Minibinder design against bacterial NAD(P)H-dependent oxidoreductase subunit E

The site on this target, subunit E of a bacterial NAD(P)H-dependent oxidoreductase, posed a problem of mixed chemistry. Aliphatic and aromatic side chains lay beside charged residues and polar loops, so a binder had to cover greasy surface without leaving polar groups buried and unpaired. All structures and outcomes described here came from model predictions, and none was measured in an experiment.

Target sequence: MRRNSMDEQELTQIIERNKIEQNGLIAMLYEVQSKMGYLPEAALKLISKNTGRSLIDIYSVASFYNAFSLSPRGKHIIKVCMGTACHVRGAVPILGELQRKLEIKTGETTDDKQFTLETVNCLGACALGPIVVIDDNYHVNTRAQKINAILAKYSQIHDDENEAME

Starting binder sequence: GPNLTEQELREMVYFQLLIIAKARGEKETPELKERIKKIVSKFSAEDLLRIMNRFNAYLKKHGLSARSKKGMKRFLKILREEYKRAKSQ

Co-folded model of the target and the binder:
């Protein structure tokens, strides 16, 4: 299911199959998501054209429900805390170093599909900033020179293995 | 959030269950689809909205996709809890 692209003919078939069966927008979104792993902009535009539902409405559904992904997701999700306490302690340089090292902007995924970079608001009270969270692992008192070491923990090929069910 | 019809809510729960069944190795057959439709039909629109809102909140908080093992386990737990809630009323 990890396909890099889907041609227009396959997208059209998905749309017509679900439209004819009286399944609406949701069926189309789920099938595209199932085949691509995310919802490409080109697919959403074609769905909008063929259903008459505005692109704004489609994005509203796709962005509100976190079961849908609007961009390819990396194997590891990096979250930089940008709350007030972390900002004062130097989160901006940490975010900049991550963007520079990974060669992506916030919200993007690396070409090798290893990392997605995001920001989050601090939930308060953490004197241990700057905080970088990777896959629910908290990296506290983060400094720019620690970034390479932190990322190295997640770049190993054995990180591709599935975790046990929790 | 977005304005969804009752049919759209049923479809969201239906497709999430289909994803889970296929991930567990079940073949996508008309019999499986009908079984899942029957499960979904046991819920009112209010129940379906509650199920999807609870699952959405979980994913937003934890950043997990619906197709991860953790996401699938959470969805089934929410479904089971809401079924019990509906029967106890």
């Amino acid at each position: 299911m990890r396909r890099n692209s889907m041609d227009e003919q396959e997208l059209t078939q998905i749309i017509e199959r679900n439209k004819i069966e009286q399944n609406g927008l949701i069926a189309m979104l789920y099938e595209v998501q199932s085949k691509m792993g995310y919802l490409p902009e080109a697919a959403l535009k074609l769905i909008s054209k063929n259903t008459g539902r505005s692109l704004i409405d489609i994005y509203s559904v796709a962005s509100f429900y976190n079961a849908f992904s609007l961009s390819p997701r990396g194997k590891h999700i990096i979250k930089v805390c940008m709350g007030t306490a972390c900002h004062v302690r130097g989160a901006v340089p940490i975010l900049g170093e991550l963007q520079r090292k990974l060669e992506i902007k916030t919200g993007e995924t690396t070409d090798d599909k290893q990392f997605t970079l995001e920001t989050v608001n601090c939930l308060g009270a953490c004197a241990l900033g700057p905080i970088v969270v990777i896959d629910d692992n908290y990296h506290v008192n983060t400094r720019a020179q620690k970034i390479n070491a932190i990322l190295a923990k997640y770049s190993q090929i054995h990180d591709d293995e599935n975790e046990a069910m929790e | 959030g977005p304005n969804l019809t009752e049919q759209e809510l049923r479809e969201m729960v239906y497709f999430q269950l289909l994803i889970i069944a296929k991930a567990r190795g079940e073949k996508e057959t008309p019999e499986l689809k009908e079984r899942i439709k029957k499960i979904v039909s046991k819920f009112s629109a209010e129940d379906l909205l509650r199920i999807m809102n609870r699952f959405n909140a979980y994913l937003k908080k934890h950043g997990l996709s619906a197709r991860s093992k953790k996401g699938m386990k959470r969805f089934l737990k929410i479904l089971r809890e809401e079924y019990k809630r509906a029967k106890s009323q």

The starting binder was an 89-residue helical protein. Its first helix lay against the target's Ile26, Ala27 and Tyr30, while its N-terminal loop and third helix met the stretch from Ser60 to Ala67. Each design was built on, and compared with, the best sequence so far, called the template.

Design 1. E11R/K73F changed binder Glu11 in helix 1, which touched target Asn23 and Ile26, and Lys73 in helix 4, which lay against target Met165 and Glu166 and hydrogen-bonded to the Glu166 backbone. The design was far less likely to bind, by the model, and had no reliable placement. Reversing the charge at 11 or removing the hydrogen-bond donor at 73 could each have been responsible.

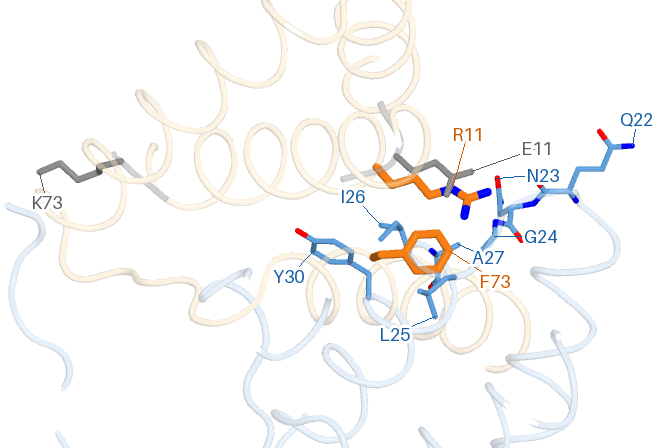
E11R/K73F near target Asn23 and Ile26, with old side chains in gray, new ones in orange and target residues in blue. Here and below, any dashes link polar atoms that lie close in one sampled model; the description keeps to bonds found in a majority of the models.

Design 2. E8V replaced the helix 1 glutamate that rested on target Ile26 and formed a salt bridge with Arg53. The modelled interface deteriorated sharply, leaving no dependable complex. Valine could offer Ile26 a nonpolar surface but could not pair with arginine, so the missing carboxylate was the likely cause.

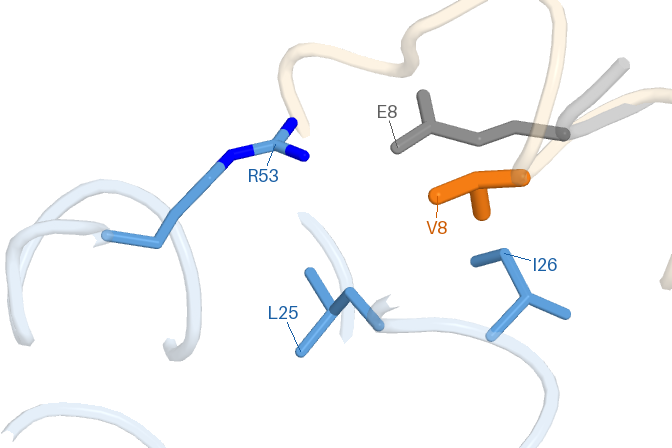
E8V with target Leu25, Ile26 and Arg53.

Design 3. M72L/R80K altered two helix 4 residues, neither in regular contact with the target. This design was predicted to bind better and became the template. The new side chains also stayed clear of the target, but the binder shifted: its Leu4 and Met12 reached target Phe64, and its Gln16 hydrogen-bonded to Tyr65. Binder Pro2 left Val61 and Tyr65, and Leu4 left Tyr65. The effect was presumably indirect and could not be assigned to either change.

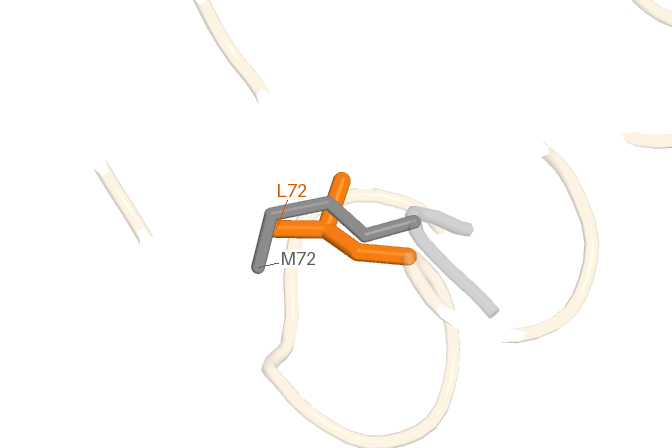
M72L, with no target residue near enough to be drawn.

Design 4. F15I/K61N changed Phe15 in helix 1, which lay on target Ala27 and Tyr30, and Lys61 in helix 3, which had no consistent partner. Predicted binding was much worse, and the model could not place the binder with confidence. Isoleucine may have covered that patch less well than a flat aromatic ring, though K61N could also have contributed.

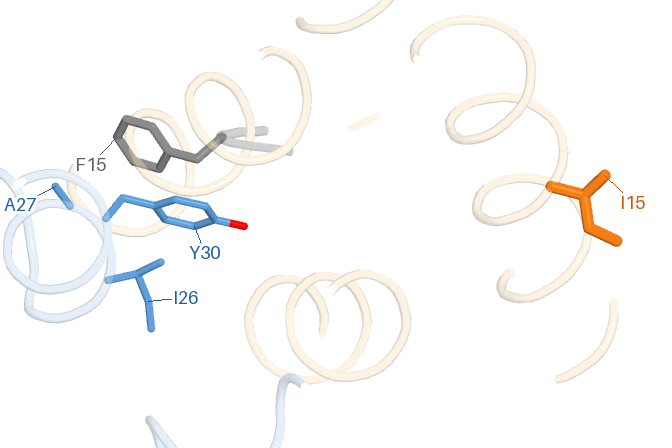
F15I with target Ile26, Ala27 and Tyr30.

Design 5. L4F/F55L exchanged Leu4, in the N-terminal loop against target Val61 and Phe64, and Phe55, a helix 3 residue without a lasting target contact. By the model, binding became far less likely, with no settled pose. A ring may have fitted poorly in leucine's place, or shrinking residue 55 may have disturbed the binder's own packing.

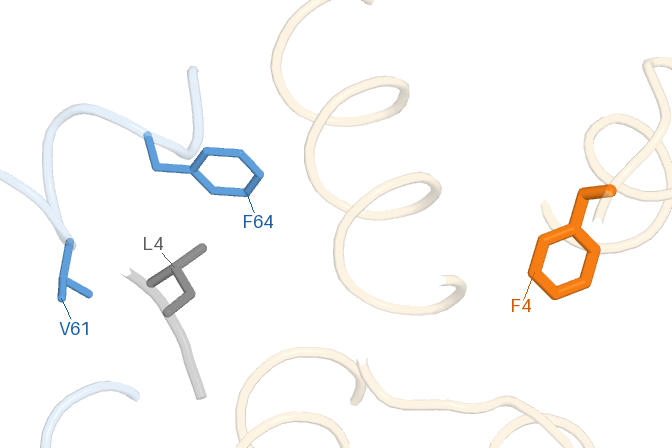
L4F with target Val61 and Phe64.

Design 6. P2L/Q16V replaced loop residue Pro2, which touched target Phe64, and Gln16 in helix 1, which leaned on Tyr65 and hydrogen-bonded to it. The pair was predicted to bind much worse and gave no trustworthy complex. Valine could not make glutamine's hydrogen bond, and losing proline may have loosened the loop, but the two effects were not separated.

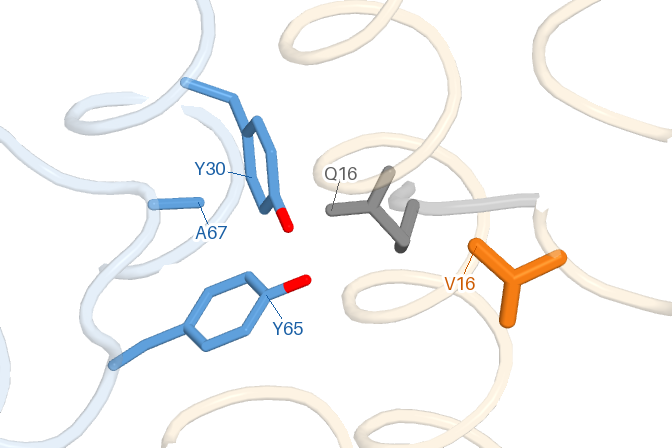
Q16V with target Tyr30, Tyr65 and Ala67.

Design 7. L4R changed only the leucine that sat on target Val61 and Phe64. The modelled interface deteriorated severely, and the binder's position became uncertain. Arginine probably suited this spot poorly because it brought a long, charged side chain to nonpolar partners.

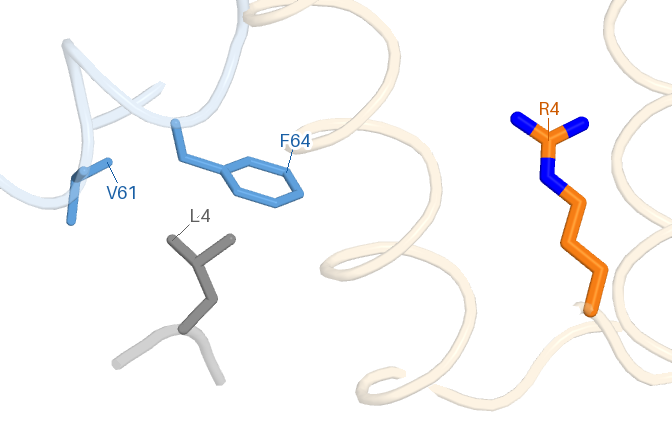
L4R with target Val61 and Phe64.

Design 8. L4Y/K61L put tyrosine in place of the leucine against target Val61 and Phe64, and leucine in place of Lys61, which made no regular target contact. The design was much less likely to bind, by the model, and no convincing pose emerged. This suggested that an aromatic ring was a poor substitute for leucine, although both ring substitutions at 4 had come with a second change.

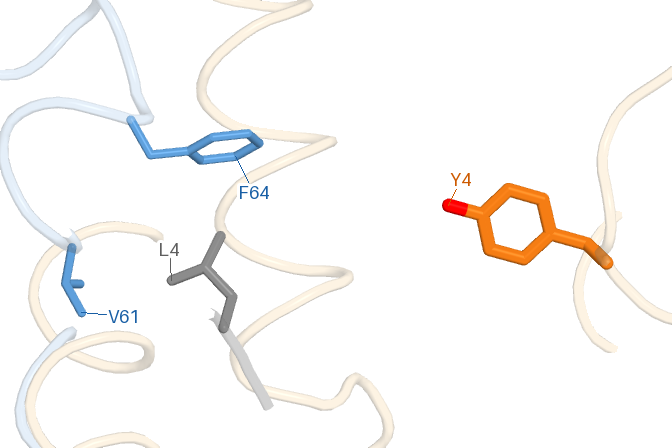
L4Y with target Val61 and Phe64.

Design 9. E11Y/F55M changed Glu11, then resting on target Ile26, and Phe55, which had no stable target partner. Predicted binding fell steeply, with no reliable placement. Tyrosine may have been too bulky beside target Gly24 and Ile26, or methionine may have failed to fill the ring's space within the binder.

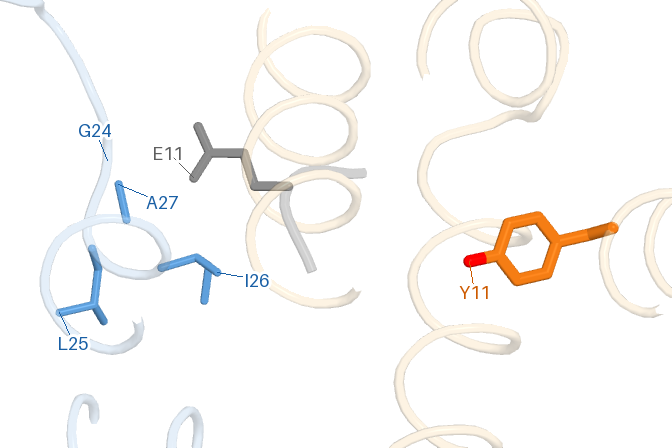
E11Y with target Gly24, Leu25, Ile26 and Ala27.

Design 10. G63S added a side chain in the loop after helix 3, where Gly63 only grazed target Lys79 and Glu118. The design was predicted to bind far worse and could not be placed confidently. Such faint contacts did not explain the loss. Glycine allows backbone angles that other residues disfavor, and this turn may have needed them.

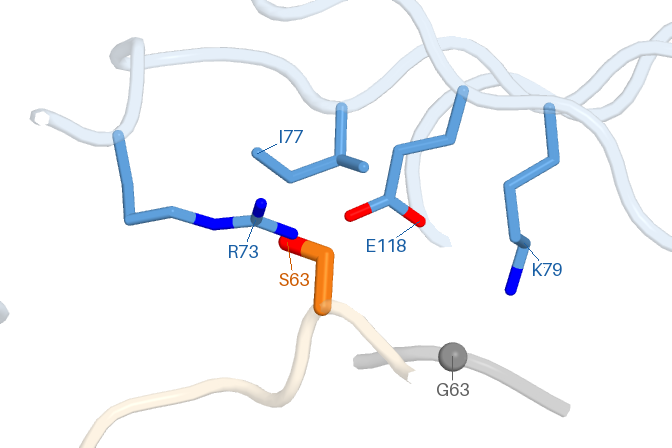
G63S with target Arg73, Ile77, Lys79 and Glu118.

Design 11. L4Q swapped the leucine on target Val61 and Phe64 for a neutral, polar residue of similar size. The model rated binding far less likely and found no dependable pose. Together with the arginine and aromatic variants, this suggested that the patch needed both the nonpolar character and the shape of leucine.

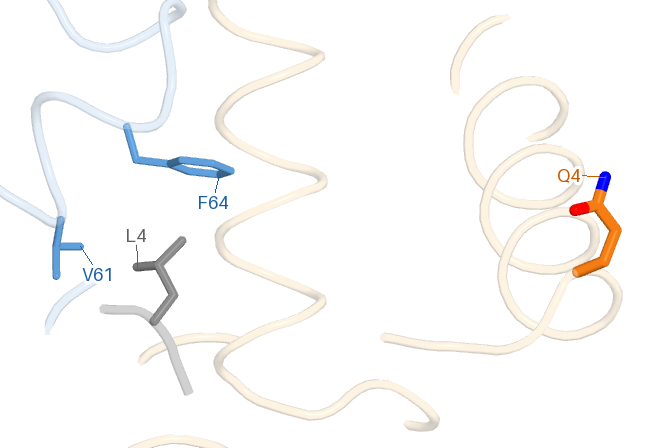
L4Q with target Val61 and Phe64.

Design 12. F15R replaced the ring that covered target Ala27 and Tyr30. The modelled interface deteriorated. Arg15 still lay against Tyr30 but no longer touched Ala27. Arginine can stack on an aromatic ring, which may have preserved the one contact, but like isoleucine it lacked phenylalanine's broad nonpolar face.

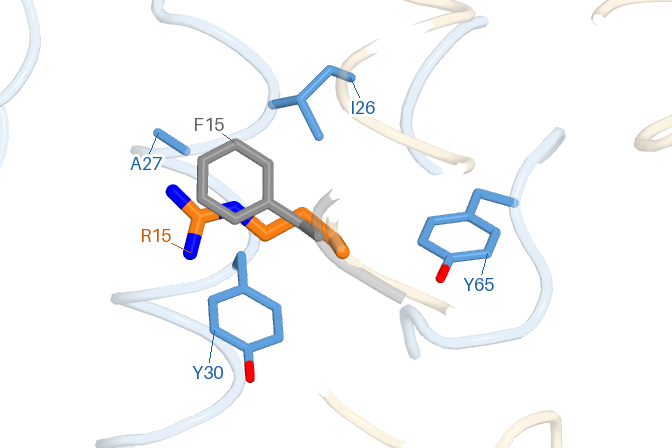
F15R with target Ile26, Ala27, Tyr30 and Tyr65.

Design 13. M52V shortened a helix 3 side chain that touched target Phe64 and Tyr65. The design was more likely to bind, by the model, and was taken as the template. Val52 kept the Tyr65 contact. Elsewhere, binder Pro2 regained Val61, and Glu11 reached Gly24 and hydrogen-bonded to the Ile26 backbone, while the Met12 contact with Phe64 and the Gln16 hydrogen bond to Tyr65 disappeared. The compact side chain may have let helix 1 settle more favorably.

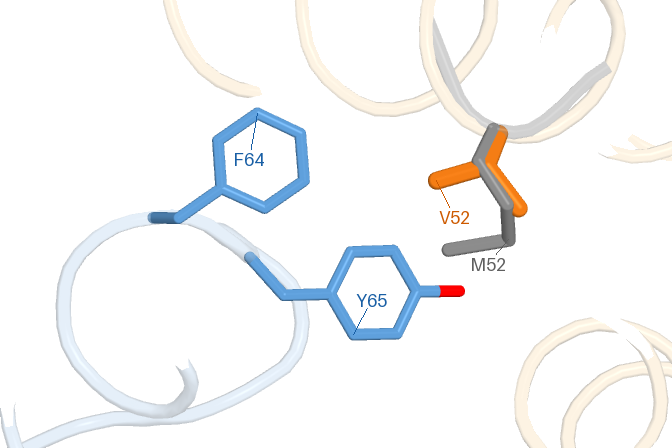
M52V with target Phe64 and Tyr65.

Design 14. M12F changed the helix 1 methionine lying between target Ile26 and Tyr65. It was predicted to bind much worse, and no credible complex formed. Both residues are hydrophobic, so shape was the likelier problem: methionine can bend into a gap that a rigid ring may overfill.

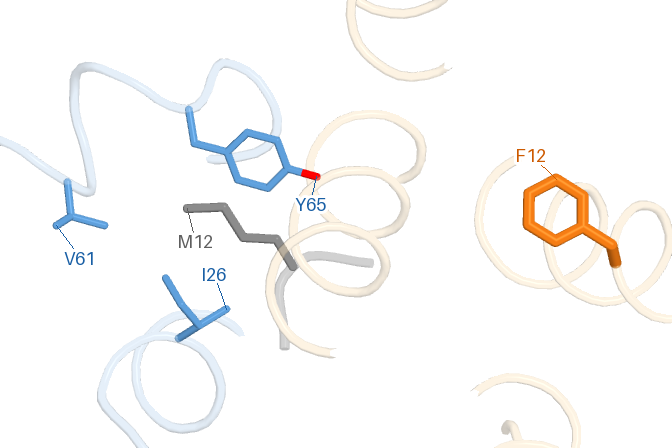
M12F with target Ile26, Val61 and Tyr65.

Design 15. F55L, this time alone, replaced a helix 3 ring that just brushed target Tyr65. The modelled interface deteriorated greatly, and the pose became unreliable. That marginal contact hardly accounted for it, so Phe55 probably supported the binder's own structure. The changes at 55 might therefore have sufficed to cause the losses in designs 5 and 9.

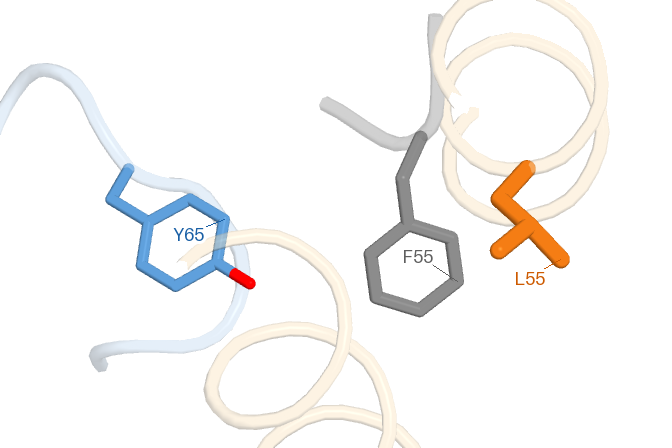
F55L with target Tyr65.

Design 16. V52I/R67T enlarged Val52, which rested on target Tyr65, and replaced loop residue Arg67, which only skimmed Tyr30 and Gln33. Binding was far less likely by the model, with no settled placement. Isoleucine may have crowded Tyr65, but the longer methionine had been tolerated there, so R67T remained an equally plausible cause.

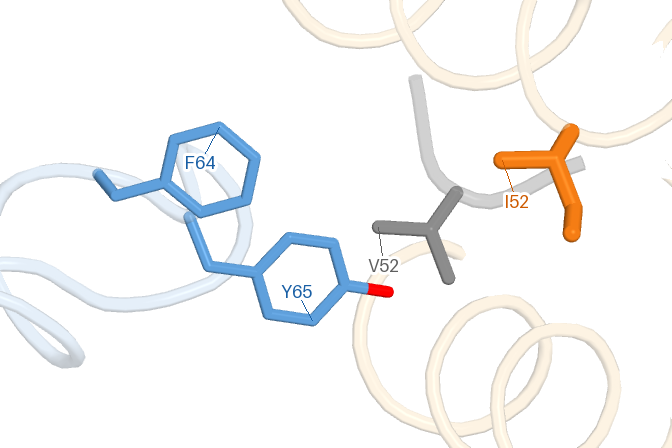
V52I with target Phe64 and Tyr65.

Design 17. E8D shortened the acidic residue that touched target Ile26 and paired with Arg53. The modelled interface improved, and this became the template. Asp8 kept both interactions, and the backbone of binder Asn3 gained a hydrogen bond to Arg53. Unlike valine, aspartate retained the charge, and its shorter reach may have drawn the arginine toward the N-terminal loop.

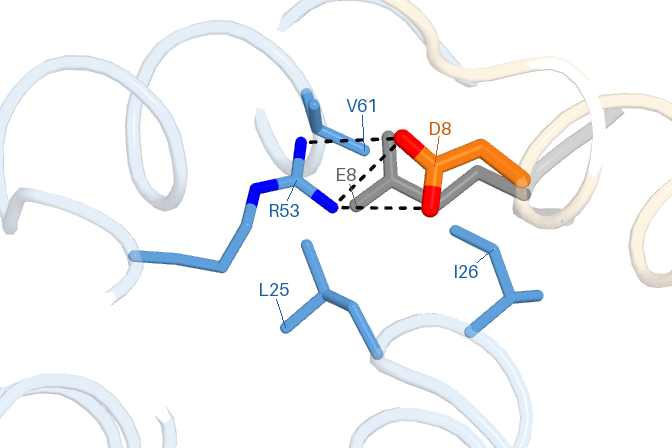
E8D with target Leu25, Ile26, Arg53 and Val61.

Design 18. G1S changed the binder's first residue, which was only loosely in touch with target Ser60. Predicted binding was essentially unchanged, and the template was kept. Ser1 made the same faint contact, as might be expected at a free chain end.

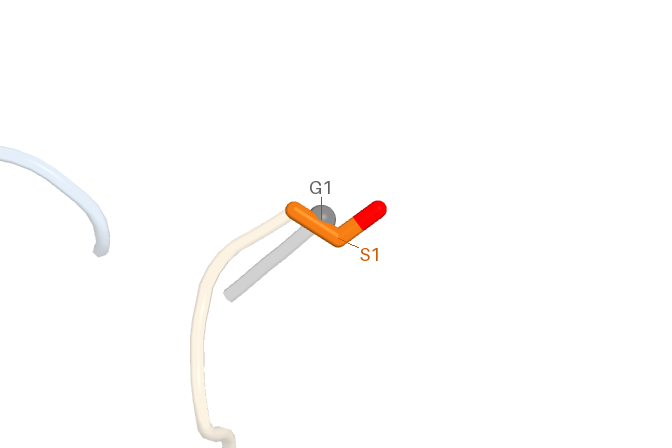
G1S, with no target residue near enough to be drawn.

The best binder was design 17, carrying E8D/M52V/M72L/R80K. It was predicted to bind far better than the starting design, and its interface was modelled with confidence.

Final binder sequence: GPNLTEQDLREMVYFQLLIIAKARGEKETPELKERIKKIVSKFSAEDLLRIVNRFNAYLKKHGLSARSKKGLKRFLKILKEEYKRAKSQ

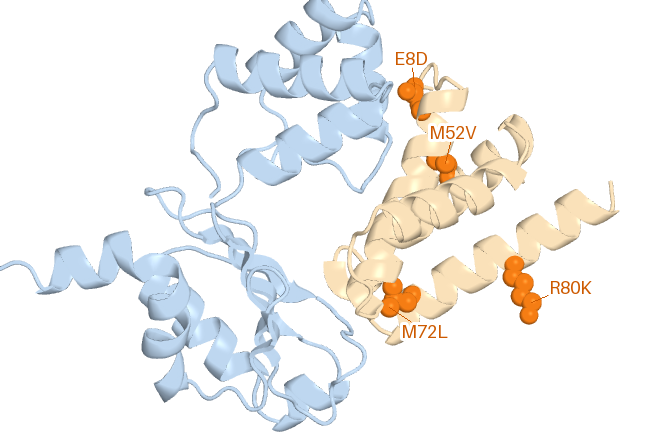
The final complex, with the target in pale blue, the binder in pale orange and side chains that differ from the start as orange spheres.

Overall, the predictions favored closely fitted nonpolar side chains on the binder: leucine at 4 against target Val61 and Phe64, flexible methionine at 12 between Ile26 and Tyr65, phenylalanine at 15 over Ala27 and Tyr30, and compact valine at 52 against Phe64 and Tyr65. They also favored an acid at 8, preferably aspartate, for target Arg53. In the final model, binder Glu11 hydrogen-bonded to the backbone of target Gly24, Ile26 and Ala27, and binder Asn56 to Phe64 and Asn66, although Glu11 was never changed alone and Asn56 was never changed at all.

The predictions argued against polar or charged residues at 4 and probably rings there too, as well as a ring at 12, arginine at 15 and loss of the charge at 8. They also favored keeping binder Phe55 and Gly63, which had little contact with the target yet did not tolerate the replacements tried.